Scientist: The surface in question is a hydrophobic pocket, edged by charged loops, on an FKBP-type domain of mouse FKBP10. A nanobody covers it.

The target is GDFVRYHYNGTFEDGKKFDSSYDRSTLVAIVVGVGRLITGMDRGLMGMCVNERRRLIVPPHLGYGSIGVAGLIPPDATLYFDVVLLDVW

The starting nanobody is QVQLQESGGGLVQPGGSLRLSCAASGFKLSGYLVSWVRQAPGEGREWVSSITRYDGDTYYADSVKGRFTIARDNVKNTLYLLMDSLKSDDTAVYYCARFDFLERRFTSWGQGTQVTVSS

Computed backbone of the complex, before any changes:
Amino acid sequence: GDFVRYHYNGTFEDGKKFDSSYDRSTLVAIVVGVGRLITGMDRGLMGMCVNERRRLIVPPHLGYGSIGVAGLIPPDATLYFDVVLLDVW
Amino acid sequence: QVQLQESGGGLVQPGGSLRLSCAASGFKLSGYLVSWVRQAPGEGREWVSSITRYDGDTYYADSVKGRFTIARDNVKNTLYLLMDSLKSDDTAVYYCARFDFLERRFTSWGQGTQVTVSS
Repeated sequence: GDFVRYHYNGTFEDGKKFDSSYDRSTLVAIVVGVGRLITGMDRGLMGMCVNERRRLIVPPHLGYGSIGVAGLIPPDATLYFDVVLLDVW
Repeated sequence: QVQLQESGGGLVQPGGSLRLSCAASGFKLSGYLVSWVRQAPGEGREWVSSITRYDGDTYYADSVKGRFTIARDNVKNTLYLLMDSLKSDDTAVYYCARFDFLERRFTSWGQGTQVTVSS
């Protein structure tokens, strides 16, 4: 239920980037633990300390599953997130 | 405020061409996945095309491959859809929409632009 602000880079298993908050010049700010985020990220942010860095490995069942995203995230993809937590409220 | 504004739709005969534009404001297109999605009368929304953020790779629904071309101009902050060889089945409202990878959904949509292909 905490409100957090963080930065992240998202990559596929081969290291190819699919998303990044750094490219947007804005922090991601959201309430965690309430199901708004993909499960792997929601769980991975729980318990982080301010200024902590984590590499989250999000298996398909905690991410996009067997469906993926047409044209971008293949079915059954494992996603890797490098996360820096900046604030907890 | 995040806004997406589509334009360029209209009435066209089969075999004709149109160029759609999507002007983005309140965010930079280079920082997000922004896609074309269409909705025909009485039907659900159908993904049409995407262009990747980093490599510029393009992807198309099978129904439009070889006929539609997506392009992005990061200087003008505008996404384009060049539609050639239009068919009556292409009749729909065309939206540009911004995808959020963490929420796993399109979170911002334009108002749409109507494309009508009538014989």

Numbering runs sequentially along each chain, without an antibody scheme.

Colleague: The structures and binding effects are all model predictions, so experiments might disagree.

Scientist: With Y32L, is binding tightened or loosened?

Colleague: Loosened, by the look of the prediction. Y32 in CDR1 rests against target R24, and the mutant cannot be placed reliably. An aromatic face may suit that arginine better than leucine does.

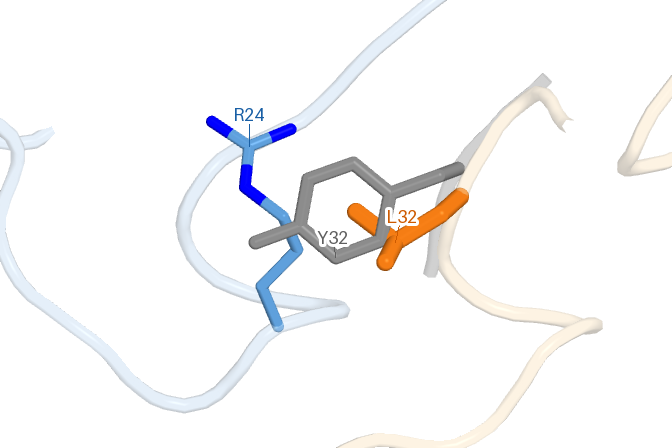
Y32L beside target R24, with the old side chain gray, the new one orange and target residues blue. Dashes in these pictures mark polar contacts in a single prediction; the description keeps to bonds found in a majority of the models.

Scientist: Is binding enhanced by the Y54W and E103M mutant?

Colleague: No, predicted binding is diminished. Y54 in CDR2 lies along target K17, F18 and D19 and hydrogen-bonds to S20 and D23, while E103 in CDR3 pairs with target R36. No dependable pose emerges to show which replacement matters.

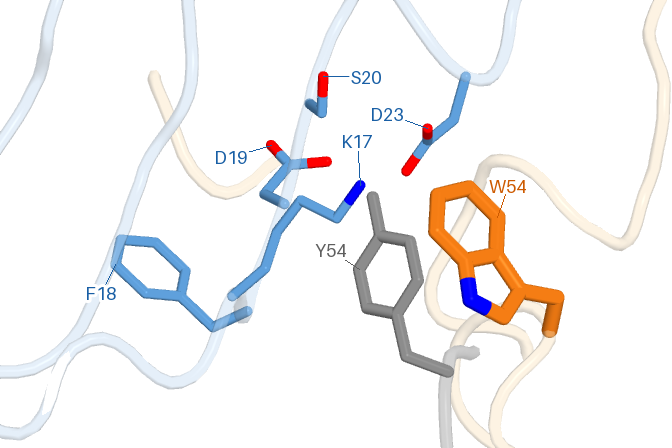
Y54W with target K17, F18, D19, S20 and D23.

Scientist: Evaluate the effect of Y54W with R104V on affinity.

Colleague: Computed affinity decreases. R104 in CDR3 touches target I38 and Y64 and hydrogen-bonds to the G63 backbone. The mutant's placement is uncertain, so contacts cannot explain the decline.

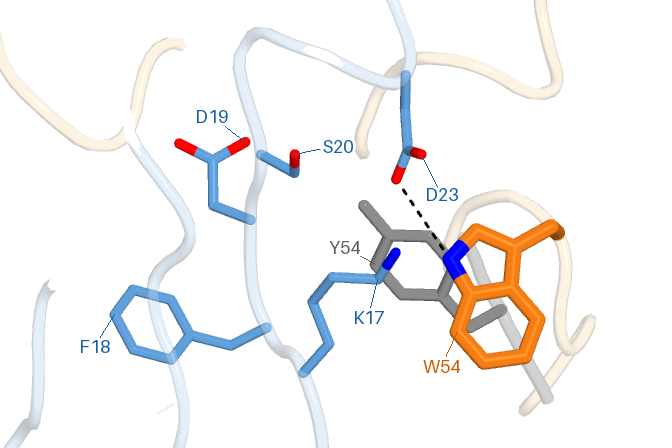
Y54W near target K17 through S20 and D23.

Scientist: What is your best estimate for G31L with L33A?

Colleague: They strengthen binding, by this estimate, and both enter the parent sequence. In CDR1, L31 keeps glycine's backbone hydrogen bond to target R24 and adds packing against D23 and R24. A33 only grazes target L72, which L33 pressed against, while binder W47 and S50 gain contact with target G71, and binder F99 with L72. Redistributing bulk may improve the fit, though neither replacement is isolated.

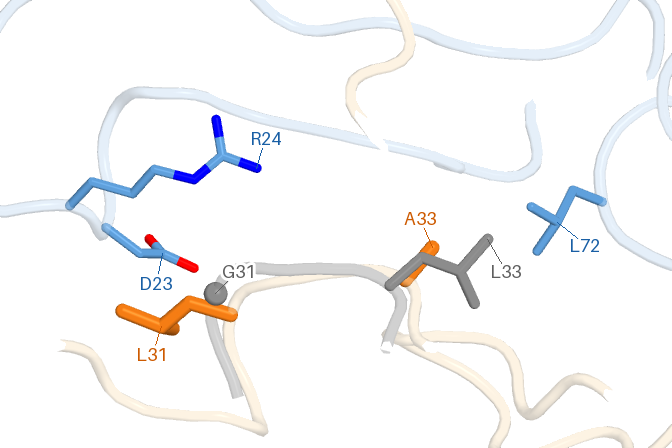
G31L and L33A with target D23, R24 and L72.

Scientist: Would Y59L with L102I be considered affinity-maturing?

Colleague: No, predicted affinity stays about flat, and neither is kept. Both residues at CDR2 position 59 touch target G71. In CDR3, L102 reaches target Y6, Y8, M41 and F81, whereas I102 meets Y8 and L37. Both hydrogen-bond to the target I38 backbone, which may help explain the tolerance.

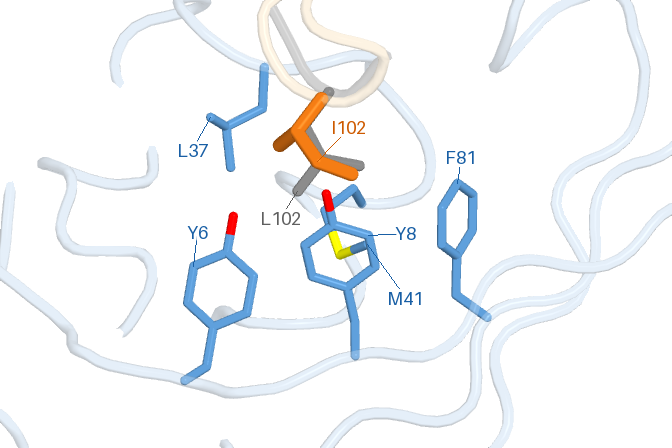
L102I among target Y6, Y8, L37, M41 and F81.

Scientist: With E103M and F106Y, is binding tightened or loosened?

Colleague: Tightened, in the model, and both CDR3 replacements are carried forward. E103 rests on target I30 in the parent sequence, while M103 just brushes R36. Y106 skims target L72, where F106 has no steady partner. Such faint contacts don't explain the gain.

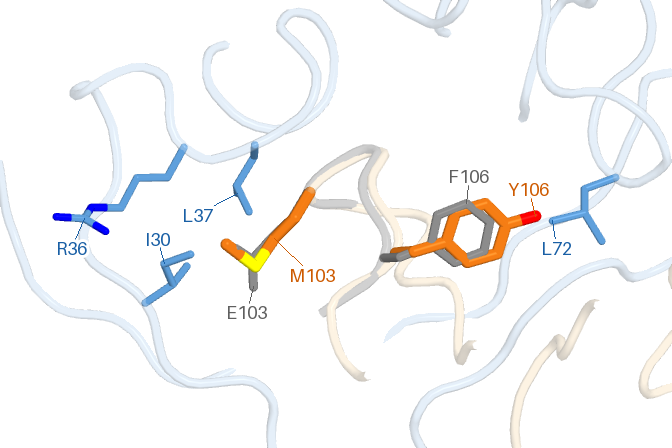
E103M and F106Y with target I30, R36, L37 and L72.

Scientist: Is binding enhanced by Y54V with F101R?

Colleague: No, it is predicted to be greatly diminished. Y54 lines target K17 through D19, and F101 in CDR3 nestles among target F18, D19, L72 and I73. The mutant has no trustworthy pose. Burying a charge in that largely nonpolar site may be costly, as may losing the tyrosine.

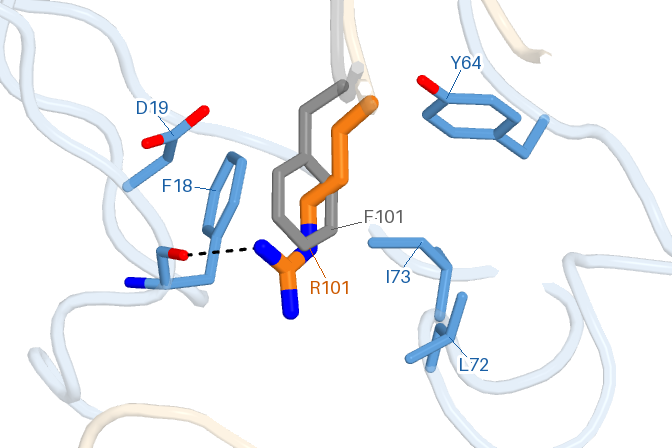
F101R among target F18, D19, Y64, L72 and I73.

Scientist: Evaluate Y54W on its own.

Colleague: There is no discernible effect on computed affinity, so Y54 stays. Tryptophan covers the same target stretch plus S20, while binder A33 loses touch with target L72. Either ring seems acceptable, hinting that the earlier Y54W declines reflect the accompanying replacements or the older parent sequence.

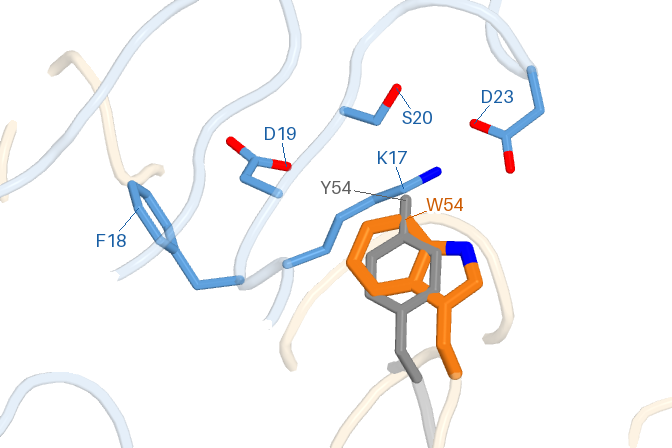
Y54W alongside target K17, F18, D19, S20 and D23.

Scientist: Would you estimate that F99T strengthens, weakens or preserves binding?

Colleague: Weakens it greatly, by this estimate. F99 in CDR3 spans target Y64, V69 and L72, and the mutant finds no convincing placement. Small, polar threonine probably cannot cover that hydrophobic patch.

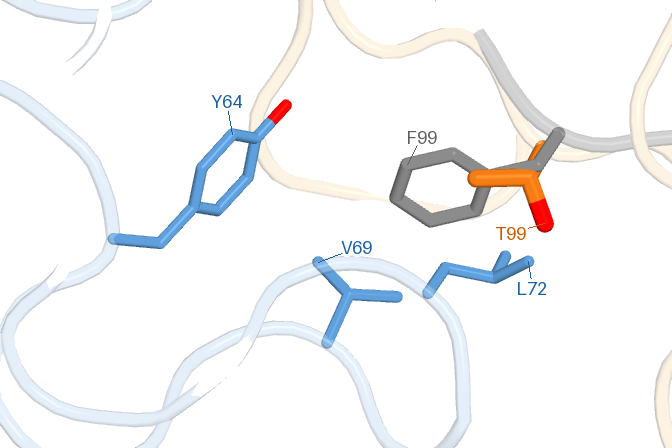
F99T with target Y64, V69 and L72.

Scientist: Would Y32K with L102I mature affinity?

Colleague: No, it erodes predicted affinity. K32 still touches target R24 but brings two positive charges together. I102 keeps most of leucine's pocket contacts, exchanging target Y6 for L37. Since L102I also appears in a neutral pair, lysine is the likelier cause.

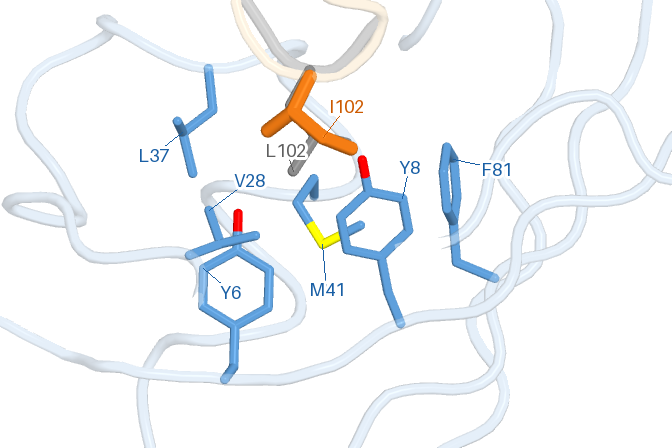
L102I with target Y6, Y8, V28, L37, M41 and F81.

Scientist: Do R53A and F99R together tighten or loosen binding?

Colleague: They loosen it sharply, in the prediction. R53 in CDR2 forms salt bridges with target D19 and D23, whereas alanine merely grazes F18. R99 retains target V69 and L72 but loses Y64, as does binder R104. Both charge pairing and hydrophobic packing seem to suffer.

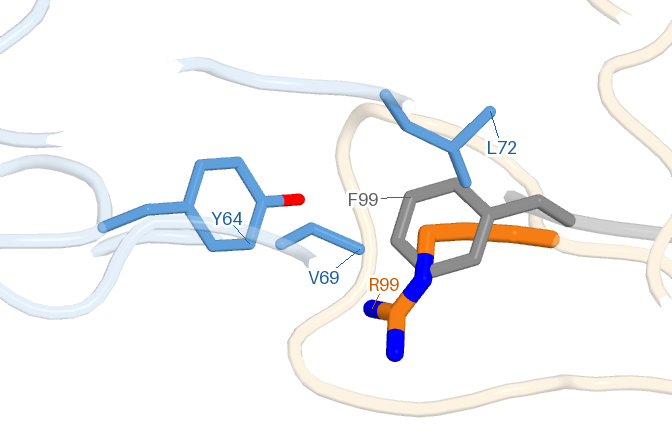
F99R beside target Y64, V69 and L72.

Scientist: Is binding enhanced by R104A?

Colleague: Yes, modelled binding is enhanced, and A104 joins the parent sequence. Alanine keeps contact with target Y64 but gives up I38 and the G63 hydrogen bond, while binder D55 gains packing on target K16. These contacts don't readily explain the gain. Perhaps a very small residue lets CDR3 settle more easily.

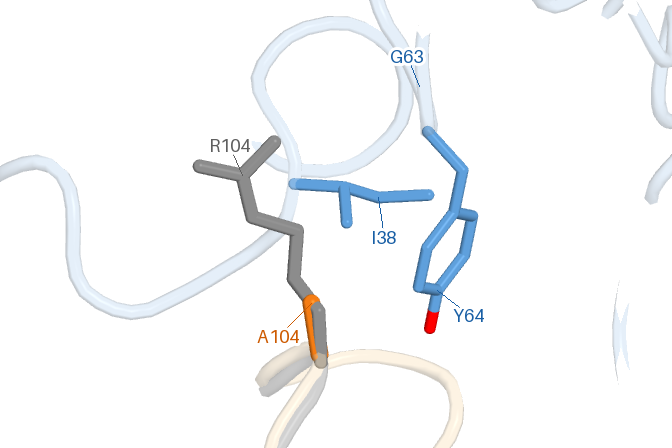
R104A with target I38, G63 and Y64.

Scientist: Evaluate the effect of S35D with F99Y.

Colleague: Predicted affinity decreases steeply. CDR1 position 35 scarcely reaches target L72 either way, and Y99 keeps phenylalanine's partners. However, binder L31 and R53 lose hydrogen bonds to target R24 and S20, respectively. New polar groups near the hydrophobic patch may disturb the fit.

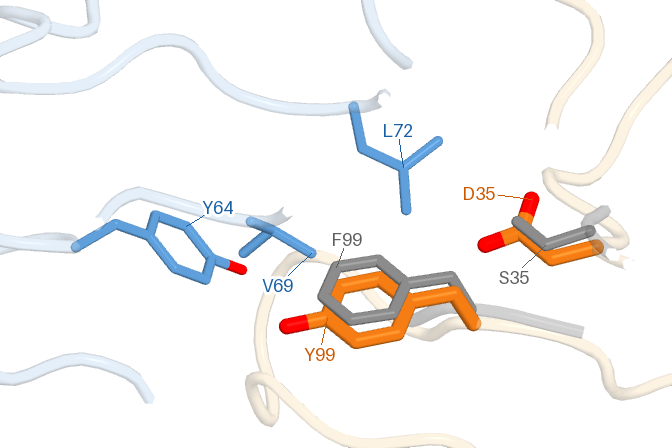
F99Y and S35D with target Y64, V69 and L72.

Scientist: Could you estimate what Y32D with F101V does to binding?

Colleague: It weakens it greatly, by this estimate. D32 hardly reaches target R24, despite their opposite charges. V101 keeps the backbone hydrogen bond to target Y64 and contact with F18, but loses D19, L72 and I73. Both side chains may be too short to replace rings.

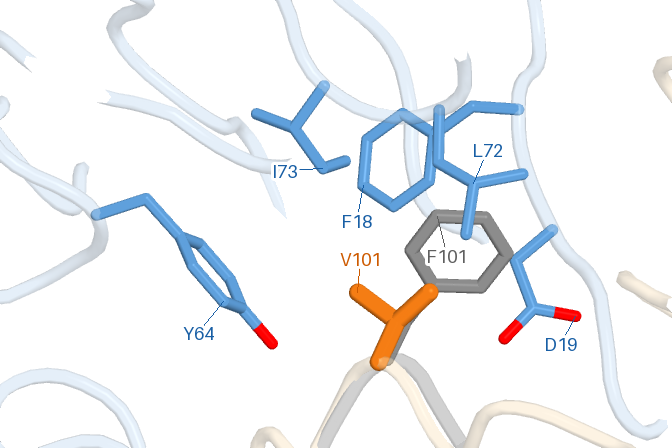
F101V with target F18, D19, Y64, L72 and I73.

Scientist: Would R53A alone be affinity-maturing?

Colleague: No, it erodes computed affinity. The salt bridges to target D19 and D23 disappear, along with the hydrogen bond to the S20 backbone. They apparently outweigh any repulsion between R53 and target R24. The decline is milder than with F99R included, suggesting that replacement has its own cost.

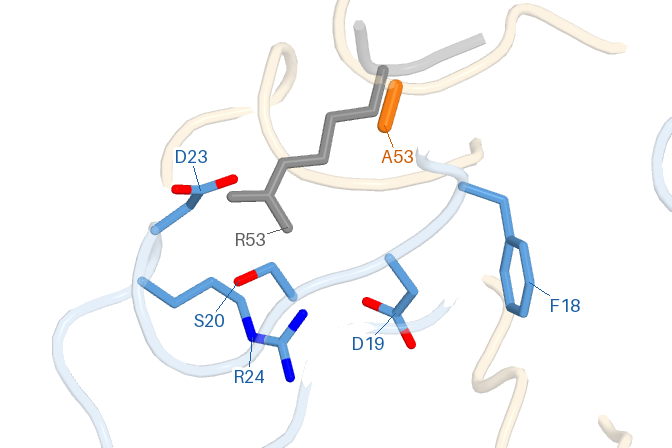
R53A with target F18, D19, S20, D23 and R24.

Scientist: With L31D and F101K, is binding tightened or loosened?

Colleague: Much loosened, according to the model. L31 leans on target D23 and R24, and F101 sits between target F18 and L72, but the mutant's pose is unresolved. Aspartate might repel target D23, and lysine would bring charge into nonpolar surroundings.

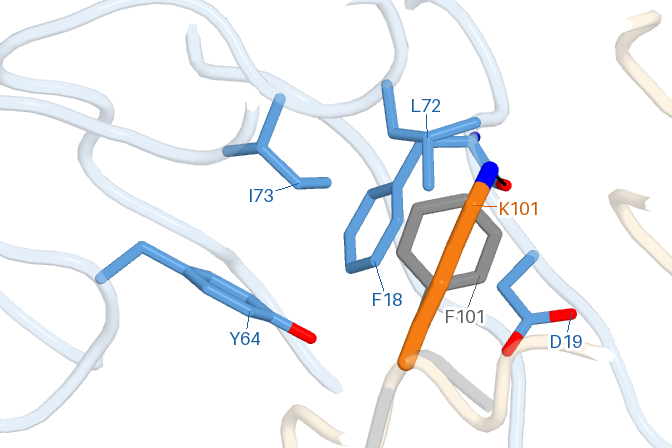
F101K among target F18, D19, Y64, L72 and I73.

Scientist: Is binding enhanced by L31Y with S35L?

Colleague: No, it is expected to diminish. Y31 retains leucine's contacts and adds a hydrogen bond to the target D23 backbone, while L35 meets target L72 more fully than serine does. Added contacts don't account for a decline, though crowding is possible.

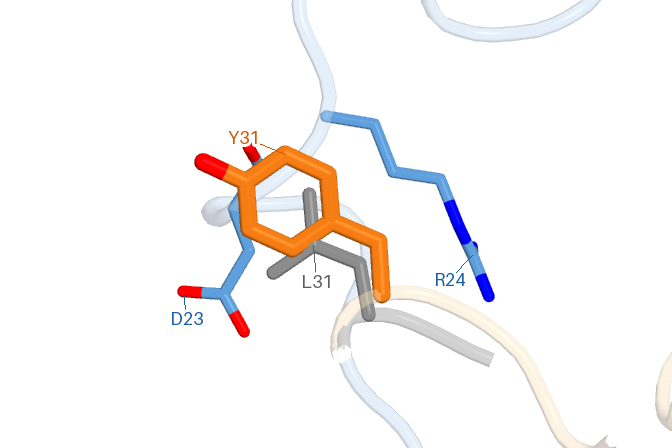
L31Y beside target D23 and R24.

Scientist: Evaluate the effect of D57G with F101M.

Colleague: Modelled affinity decreases greatly. Glycine removes the salt bridge from CDR2 residue D57 to target K16. M101 keeps most of phenylalanine's contacts but misses target L72. Either the lost charge or the lost ring could be responsible.

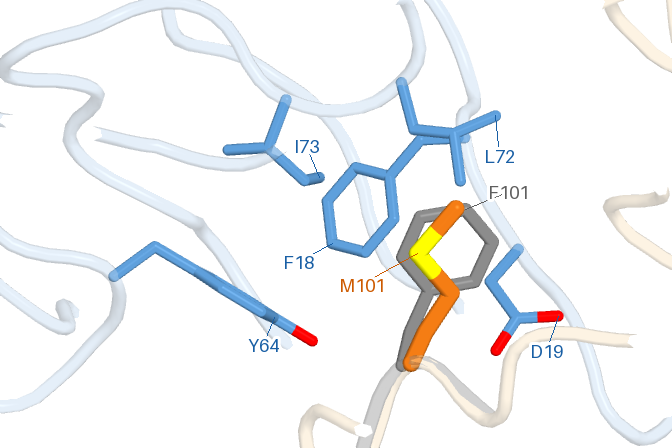
F101M with target F18, D19, Y64, L72 and I73.

Scientist: Which design comes out best overall?

Colleague: The one carrying G31L, L33A, E103M, R104A and F106Y. It is predicted to bind far better than the start, with moderate confidence in its interface.

Its sequence is QVQLQESGGGLVQPGGSLRLSCAASGFKLSLYAVSWVRQAPGEGREWVSSITRYDGDTYYADSVKGRFTIARDNVKNTLYLLMDSLKSDDTAVYYCARFDFLMARYTSWGQGTQVTVSS

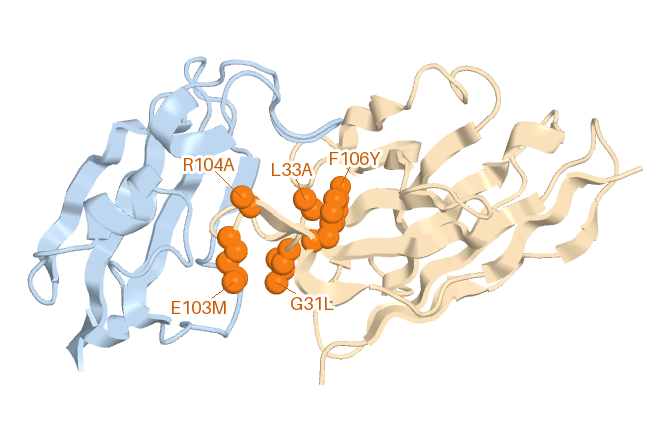
The final complex, with the target pale blue, the binder pale orange and side chains differing from the start as orange spheres.

Scientist: What does this target want from a binder?

Colleague: The predictions favor a hydrophobic CDR3 core: F99 against target Y64, V69 and L72, F101 among target F18, L72 and I73, and leucine, or perhaps isoleucine, at 102 in the pocket by target Y8.

Around that core, they favor R53 paired with target D19 and D23, an aromatic residue at 54, and L31 and Y32 against target R24. Binder D55 and D57 complement target K16, though neither is tested alone. Alanine suits binder position 104 and, alongside L31, position 33. M103 and Y106 are favored as a pair, for unclear reasons.

The predictions argue against removing R53, and against shrinking F99 or F101 or making them polar or charged. Replacing Y32, or enlarging 31 and 35 together, also fares poorly. The evidence for F101 comes entirely from paired replacements, but every mutant lacking that ring is predicted to bind far worse.